A single tyrosine stood out among the residues of the binding site on ribosome-binding factor A from a Chloroflexota bacterium. It lay in a largely nonpolar helical stretch, with a strand and a more polar helix completing the site.

Target sequence: MSYRPQKIAAQLARELGQILAHEVSDPRLQQLIITRVTVSGDLKHARVLYGAPGSMADGQRLQATVSNAAGFLRHRVGQVMRIKLVPILDFRPDRGYWEGMDTVELLAQLESDAEPGDG

Starting minibinder, 92 residues: SKFEERARIIKILKENYPALYRLYTRLRSIGEEIEESADELFDEAVKIMKEDGVDDETINKIRKLFERAKRRGIPSRIFLIEALILYAARRA

Predicted complex (target, then binder):
Amino acid sequence: MSYRPQKIAAQLARELGQILAHEVSDPRLQQLIITRVTVSGDLKHARVLYGAPGSMADGQRLQATVSNAAGFLRHRVGQVMRIKLVPILDFRPDRGYWEGMDTVELLAQLESDAEPGDG
Amino acid sequence: SKFEERARIIKILKENYPALYRLYTRLRSIGEEIEESADELFDEAVKIMKEDGVDDETINKIRKLFERAKRRGIPSRIFLIEALILYAARRA
Repeated sequence: MSYRPQKIAAQLARELGQILAHEVSDPRLQQLIITRVTVSGDLKHARVLYGAPGSMADGQRLQATVSNAAGFLRHRVGQVMRIKLVPILDFRPDRGYWEGMDTVELLAQLESDAEPGDG
Repeated sequence: SKFEERARIIKILKENYPALYRLYTRLRSIGEEIEESADELFDEAVKIMKEDGVDDETINKIRKLFERAKRRGIPSRIFLIEALILYAARRA
């Protein structure tokens, strides 16, 4: 039962989600979805997995953009969470996010097949 | 662009489906849910879907896709975000 890294990871995910949604004007970053955060045992590093609109290739191309913002995001997280040691944020695209897009796309097809004319 | 189209759909959600929009914003802000199960989150989402008038047939379709997404390791929060966007997009 890992007490501190898991609590920090959950709080990072929450605070990053809020900062991206409300404090960033670049729509590519604003619509970024944090799917998972893991924090190293020494609390110095956090891997932040993300999804984004579009293809997996689009999400991979965003990695440079979000990494360029990582310092700003780390600073804001430190202010909101009021912690002295903020983990270095390592943003990576989450392949599982895009693999799940087939599931969501099937929902769209099912709704299309089910008489959309009533609506 | 993809981001502009999605922003339009989110605005439709905000303007026409207030309970679903509140769920959407909450899901965007929820961290990794260590103590809440995927099934509990989905059941809560179903109550909110009913509040905005999503019918049982649509909910059952979403449930089947939710179970498939779970088997693929997609976090329930992420599945629900995308399902809400898709639901609103169809109504656009």

Structures and effects on binding were all computed, and none was measured. Substitutions were always in the binder, and each variant was compared with the baseline, the best design up to that point.

## Variant 1: S29E+E32G

Binder S29, in helix 2, rested against target Q18, while loop residue E32 grazed target A10, A13, R36 and V37. Seemingly, this variant's predicted affinity was far higher than the baseline's, and it became the new baseline.

The pose shifted. E29 hydrogen-bonded to target H22, G32 lay lightly against target A13, I34 and T35, and binder I74 reached target T103. Glutamate's longer reach may have helped, as may the room left by glycine.

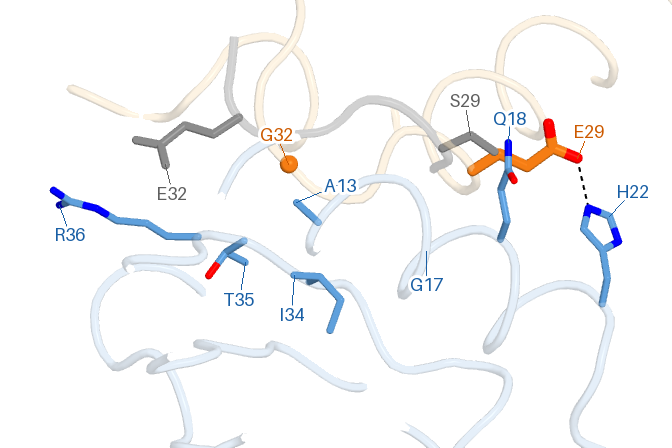
S29E+E32G near target Q18, H22, I34 and T35, with old side chains gray, new ones orange and target residues blue. Here and below, any dashes link polar atoms that lie close in one sampled model; only those that persist from model to model count as bonds in the text.

## Variant 2: E29Q+R90V

Binder E29 hydrogen-bonded to target H22, and R90, in helix 5, to the backbone of target A108. Once E29Q+R90V was in the sequence, predicted affinity was much lower.

No reliable pose emerged. Glutamine lacks glutamate's charge and valine's side chain cannot hydrogen-bond, so either could have been responsible.

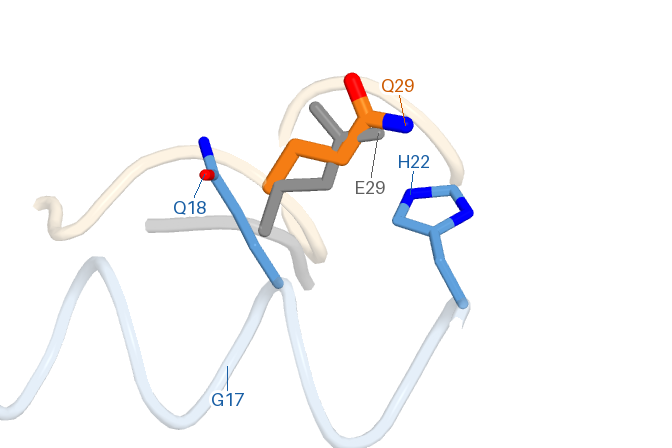
E29Q with target G17, Q18 and H22.

## Variant 3: R68Y+R72A

In binder helix 4, R68 lay against target L107 and R72 against target T103. With R68Y+R72A applied, binding was presumably maintained at about the same computed level, and the baseline stayed.

Y68 still covered L107, while A72 made no lasting contact. A ring apparently could stand in for arginine's hydrocarbon stem, and the contact from position 72 seemed dispensable.

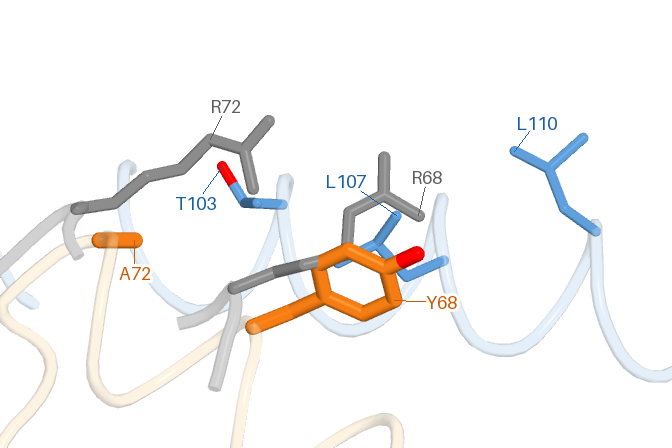
R68Y+R72A with target T103, L107 and L110.

## Variant 4: F3R+E29S

Binder F3, in helix 1, nestled among target P27, R28, Q31 and P53, with a backbone hydrogen bond to Q31. E29 engaged target H22. Predicted binding was sharply diminished by the pair.

The complex could not be modelled with confidence. Arginine would bring positive charge near target R28 and serine would shorten the reach toward H22, both plausible costs.

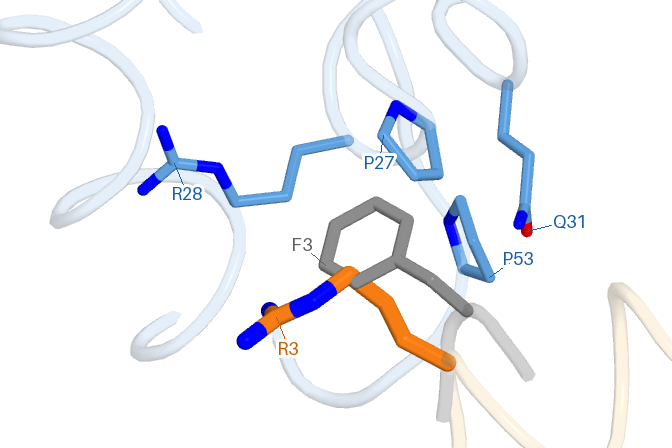
F3R with target P27, R28, Q31 and P53.

## Variant 5: E33G+F79V

Binder loop residue E33 had no persistent partner, and F79, in helix 5, leaned on target V104. Predicted affinity appeared lower than the baseline's.

G33 remained unengaged and V79 still met V104. However, binder E82 lost its hydrogen bond to target Y97 and approached the like-charged target E105. A smaller side chain at 79 or a looser loop may have unsettled the fit.

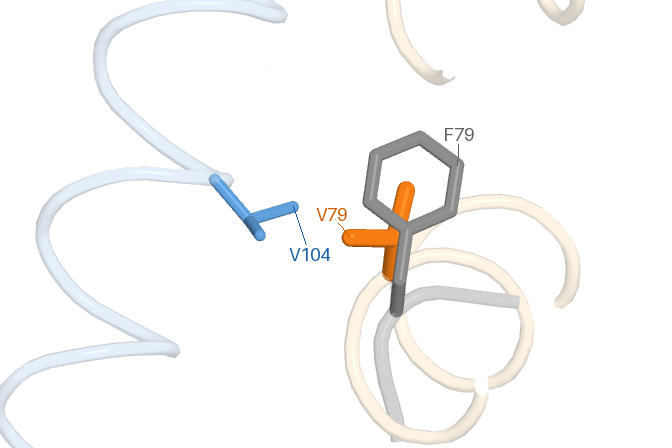
F79V with target V104.

## Variant 6: G31S+R77P

Binder loop residue G31 brushed target A13, G17, I34 and T35, and R77, in helix 5, hydrogen-bonded to the backbone of target I34. Once both substitutions were in, modelled affinity was lower.

S31 and G32 now bonded to the I34 backbone, and binder E33 formed a salt bridge with target R14. But P77 made no stable contact, and E29 left target H22. The new contacts apparently did not offset these losses, and proline may also have strained the helix.

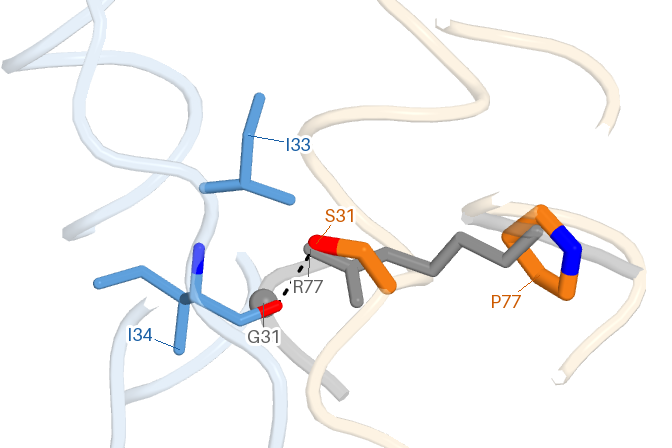
G31S+R77P with target I33 and I34, the old binder laid onto the new pose.

## Variant 7: F79V

Binder F79, which contacted target V104, was changed on its own. With F79V applied, predicted binding was reduced.

V79 kept that contact, while binder F3 lost target P27. This substitution was therefore enough to incur a cost without E33G, perhaps because valine filled the space beside V104 less well.

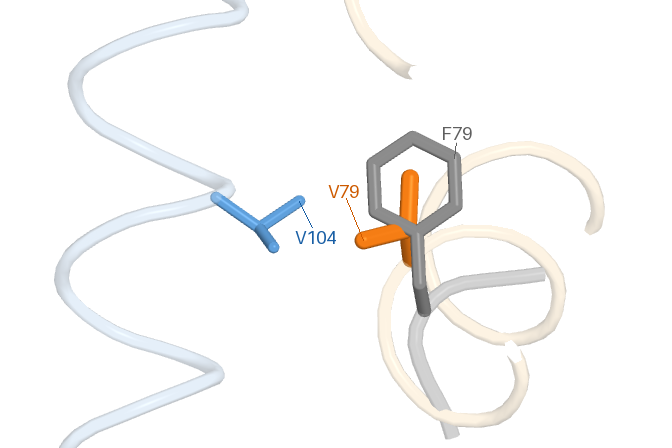
F79V with target V104.

## Variant 8: R28K+E82G

Binder R28, in helix 2, hydrogen-bonded to the backbone of target Q30 and L32. E82, in helix 5, bonded to target Y97 and lay against M101. Predicted binding was greatly enhanced by the pair, which entered the baseline.

K28 kept the Q30 bond and settled against target Q31, while G82 only skimmed target M101 and V104. Binder E29 added a hydrogen bond to target Q18 and contact with A21. Removing an acid from a largely nonpolar face may have let the helices seat better, though lysine's share could not be separated.

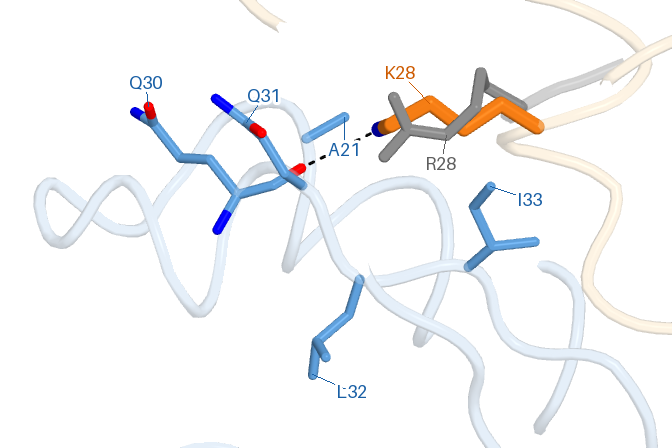
R28K with target Q30, Q31, L32 and I33.

## Variant 9: R77Q+L86V

Binder R77 bonded to the backbone of target I34, and L86, in helix 5, pressed on target V104 and E105. The variant's predicted affinity was seemingly lower than the baseline's.

Q77 preserved the bond, but V86 only grazed target E105 and A108, and binder E29 lost its bond to Q18. Valine was probably too short, although the loss of arginine's charge could also have mattered.

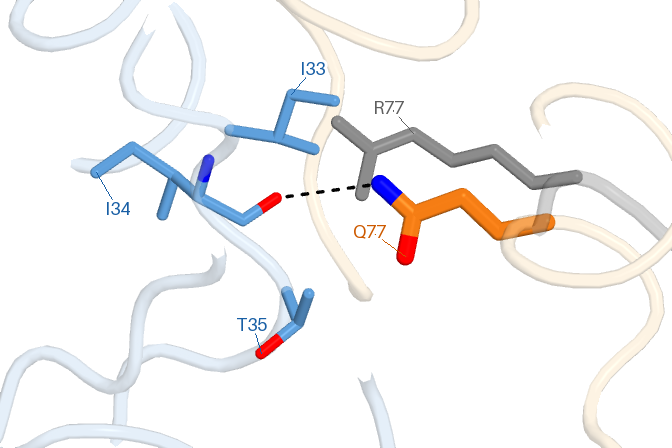
R77Q with target I33, I34 and T35.

## Variant 10: F79I

Binder F79 still rested on target V104. Once F79I was in the sequence, computed affinity was higher, and the substitution was carried forward.

I79 retained the contact, binder L65 joined it on V104, and F3 gained target A52. Isoleucine may have offered a suitable intermediate size, leaving more room than phenylalanine while filling more than the valine tried on the earlier baseline.

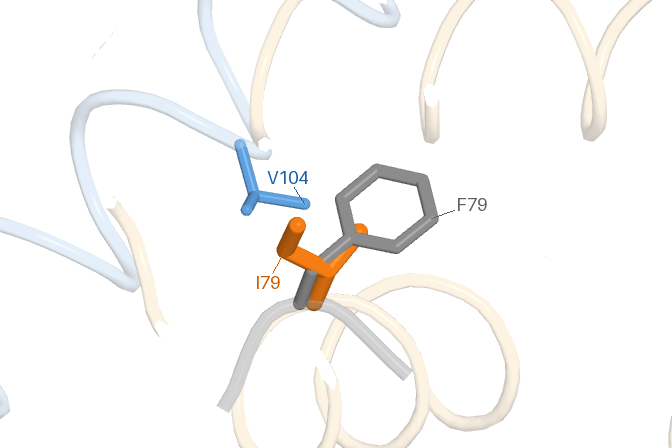
F79I with target V104.

## Variant 11: F3Q+G31L

Binder F3 was surrounded by target R28, Q31, A52, P53 and L62, and G31 lightly touched target A13 and I34 through R36. With F3Q+G31L applied, predicted binding was greatly reduced.

Q3 met only target D58. L31 pressed on target A13 and T35, while binder E29 lost its bond to Q18 and its packing against H22. Vacating the phenylalanine pocket and crowding the loop were both likely penalties.

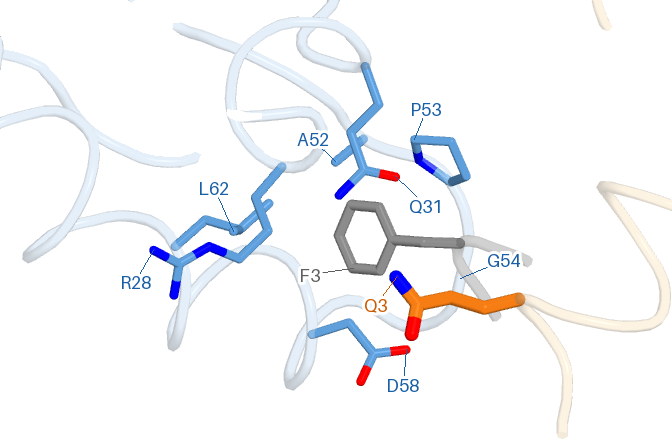
F3Q with target R28, Q31, P53, D58 and L62.

## Variant 12: E29K+R77P

Binder E29 hydrogen-bonded to target Q18 and H22, and R77 to the backbone of target I34. Modelled binding was severely diminished by these substitutions.

No dependable pose was found. A charge reversal combined with a proline unable to donate a hydrogen bond may have disrupted both polar attachments at once.

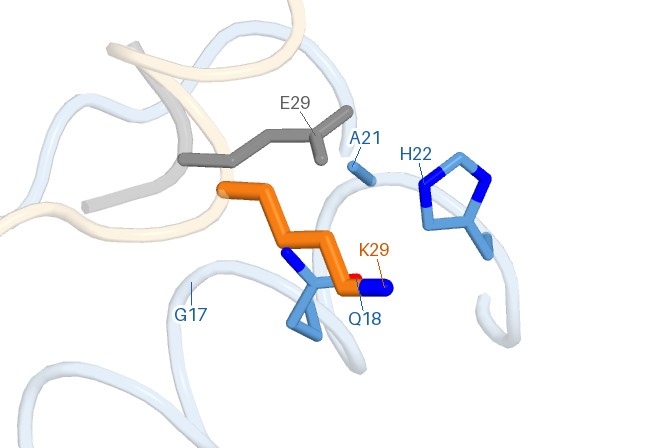
E29K with target Q18, A21 and H22, the variant laid onto the earlier design's pose.

## Variant 13: F3L+K28R

Binder F3 occupied its pocket beside target P53, and K28 contacted target Q30 and Q31. Compared with the baseline, predicted affinity appeared lower.

L3 kept target R28, Q31 and P53 but missed A52 and L62. The restored arginine bonded to the backbone of target Q30 and L32, while binder E29 lost its bond to Q18. Leucine may have underfilled the pocket, or arginine may have repositioned helix 2.

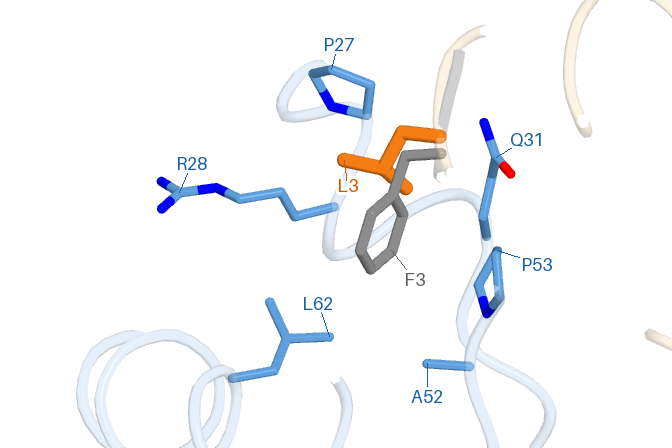
F3L with target R28, Q31, A52, P53 and L62.

## Variant 14: E29S+R72S

Binder E29 spanned target Q18, A21 and H22, whereas R72 merely brushed target T103 and L107. Once E29S+R72S was in place, expected affinity was lower.

S29 bonded to Q18 but no longer reached A21 or H22, and S72 grazed L107. Since R72 had contributed little contact, the shortening at 29 seemed the likelier cause.

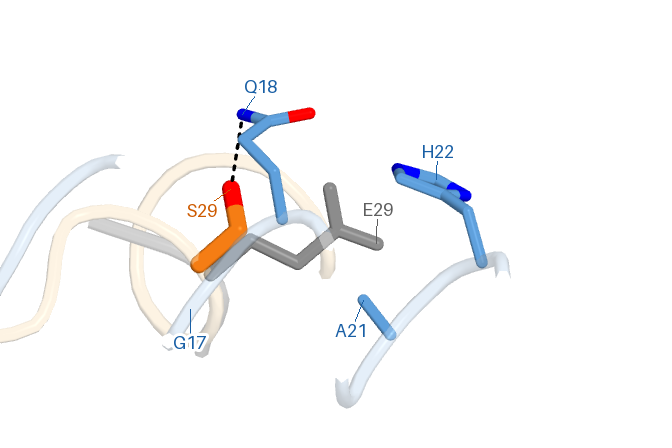
E29S with target Q18, A21 and H22.

## Variant 15: E29I+G82S

Binder E29 bonded to target Q18 and H22, and G82 lay just within reach of target M101 and V104. With the pair applied, binding was presumably reduced, according to the prediction.

I29 lay against target G17 and Q18 without hydrogen bonds, and S82 touched M101 and V104 more firmly. The added packing apparently did not replace the polar contacts, and serine may itself have crowded the helices.

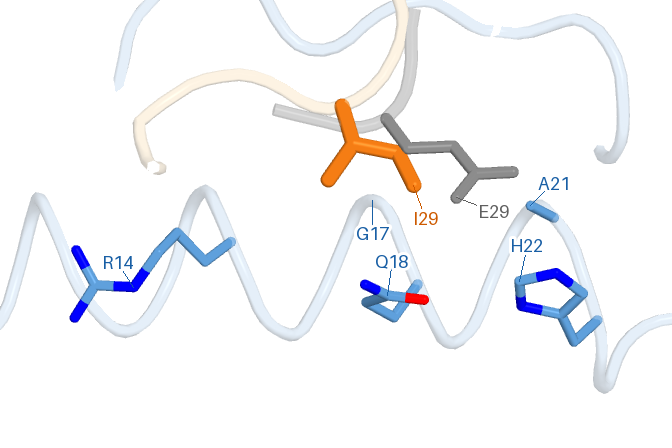
E29I with target G17, Q18, A21 and H22.

## Variant 16: R6N+G82M

Binder R6, in helix 1, rested on target Q31 and P53, and G82 skimmed target M101 and V104. Predicted binding was strongly diminished by the combination.

N6 kept both partners and added a hydrogen bond to Q31. M82 contacted target Y97, G100, M101 and V104, but binder I78 lost M101 and I79 lost V104. Methionine may have wedged the helices apart, although R6N could have contributed.

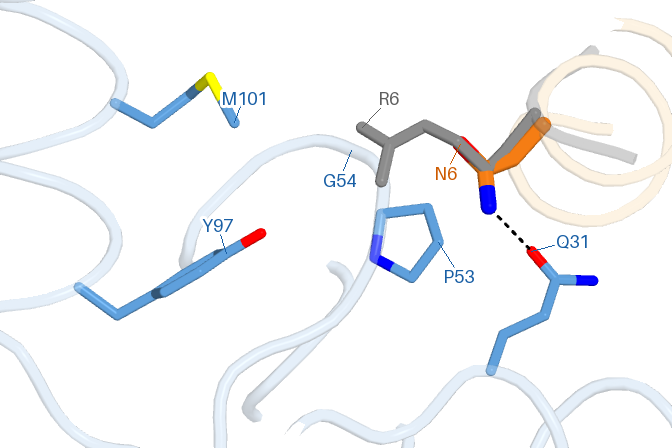
R6N with target Q31 and P53.

## Variant 17: K2E+E29K

Binder K2, in helix 1, touched target G54, and E29 bonded to target Q18 and H22. Seemingly, this variant's modelled affinity was lower than the baseline's.

E2 contacted target P53 and G54. K29 still hydrogen-bonded to H22 but only rested against Q18. A bond to H22 was therefore no guarantee, and either charge reversal might have been unfavorable.

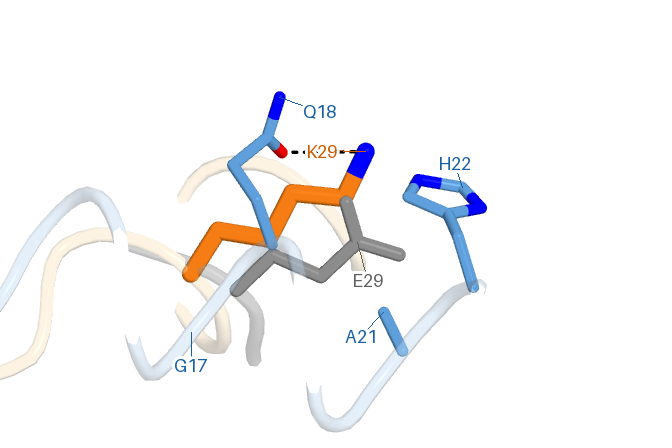
E29K with target Q18, A21 and H22.

## Variant 18: E29M+G31S

Binder E29 engaged target Q18, A21 and H22, and G31 lay loosely by target A13 and I34 through R36. Once both were replaced, predicted affinity was lower.

M29 met only target G17, and S31 grazed target A10, A13 and V37. Methionine had the length but not glutamate's hydrogen-bonding oxygens, and serine may have restricted the loop.

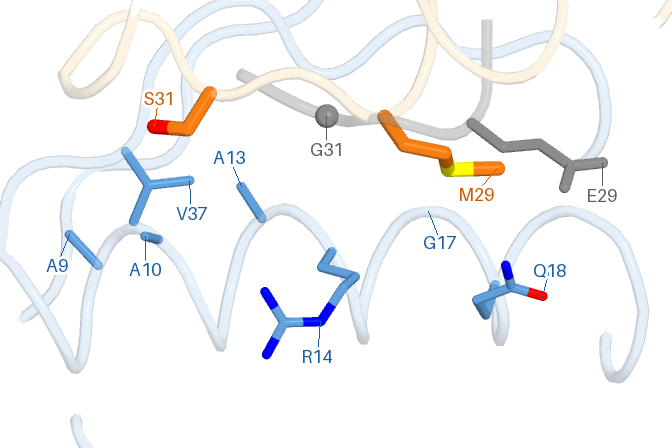
E29M+G31S with target A10, A13, G17, Q18 and V37.

## Variant 19: I81L

Binder I81, in helix 5, sat against target I33. With I81L applied, predicted binding was essentially maintained, and the baseline was kept.

L81 covered the same residue, suggesting that nonpolar bulk mattered more here than the position of the branch.

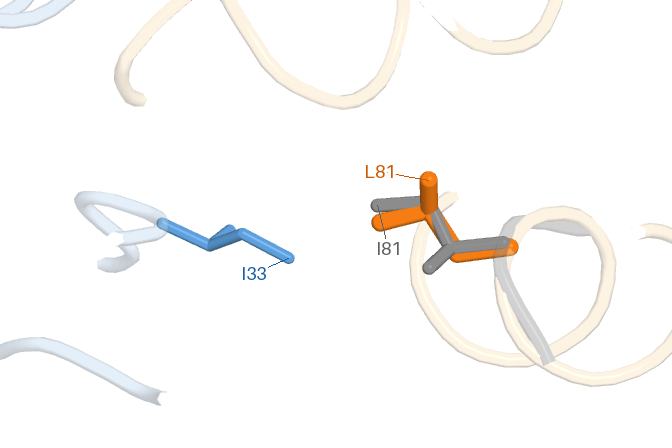
I81L with target I33.

## The resulting design

The best design was variant 10, carrying R28K+S29E+E32G+F79I+E82G. Its interface was modelled confidently, and its predicted binding was far better than the starting design's.

Final sequence: SKFEERARIIKILKENYPALYRLYTRLKEIGGEIEESADELFDEAVKIMKEDGVDDETINKIRKLFERAKRRGIPSRIILIGALILYAARRA

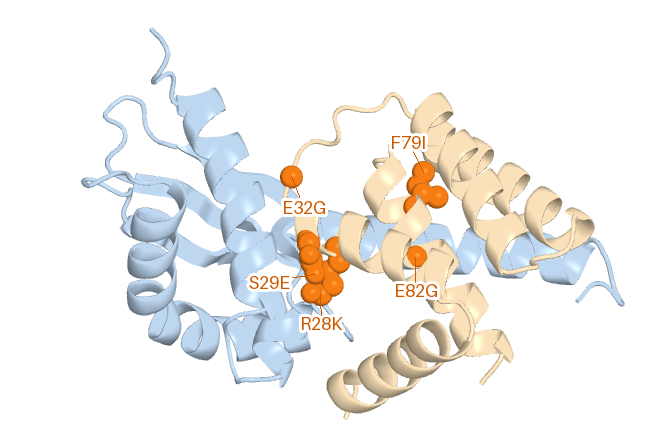
The final complex, with the target pale blue, the binder pale orange and the side chains that differ from the start as orange spheres.

## What the predictions favored

The predictions favored phenylalanine at binder position 3, filling the pocket formed by target R28, Q31, A52, P53 and L62. They also favored glutamate at 29, hydrogen-bonding to target Q18 and H22. Every variant that replaced F3 or E29 fared worse, although each carried a second substitution. Binder K28 and R77 supplied hydrogen bonds to the target backbone at Q30 and I34.

Along the target helix from Y97 to A108, the preference was for fitted nonpolar side chains at binder L65, I78, I79 and L86. The clearest evidence came at 79, where isoleucine beat phenylalanine and valine fell short of it. Either isoleucine or leucine served at 81, against target I33, and positions 68 and 72 tolerated change.

On the evidence of paired substitutions, the predictions favored glycine at binder positions 31, 32 and 82. They argued against bulk at 31 or 82, proline at 77, a shorter side chain at 86, and new contacts gained at the expense of those made by F3, E29 and I79.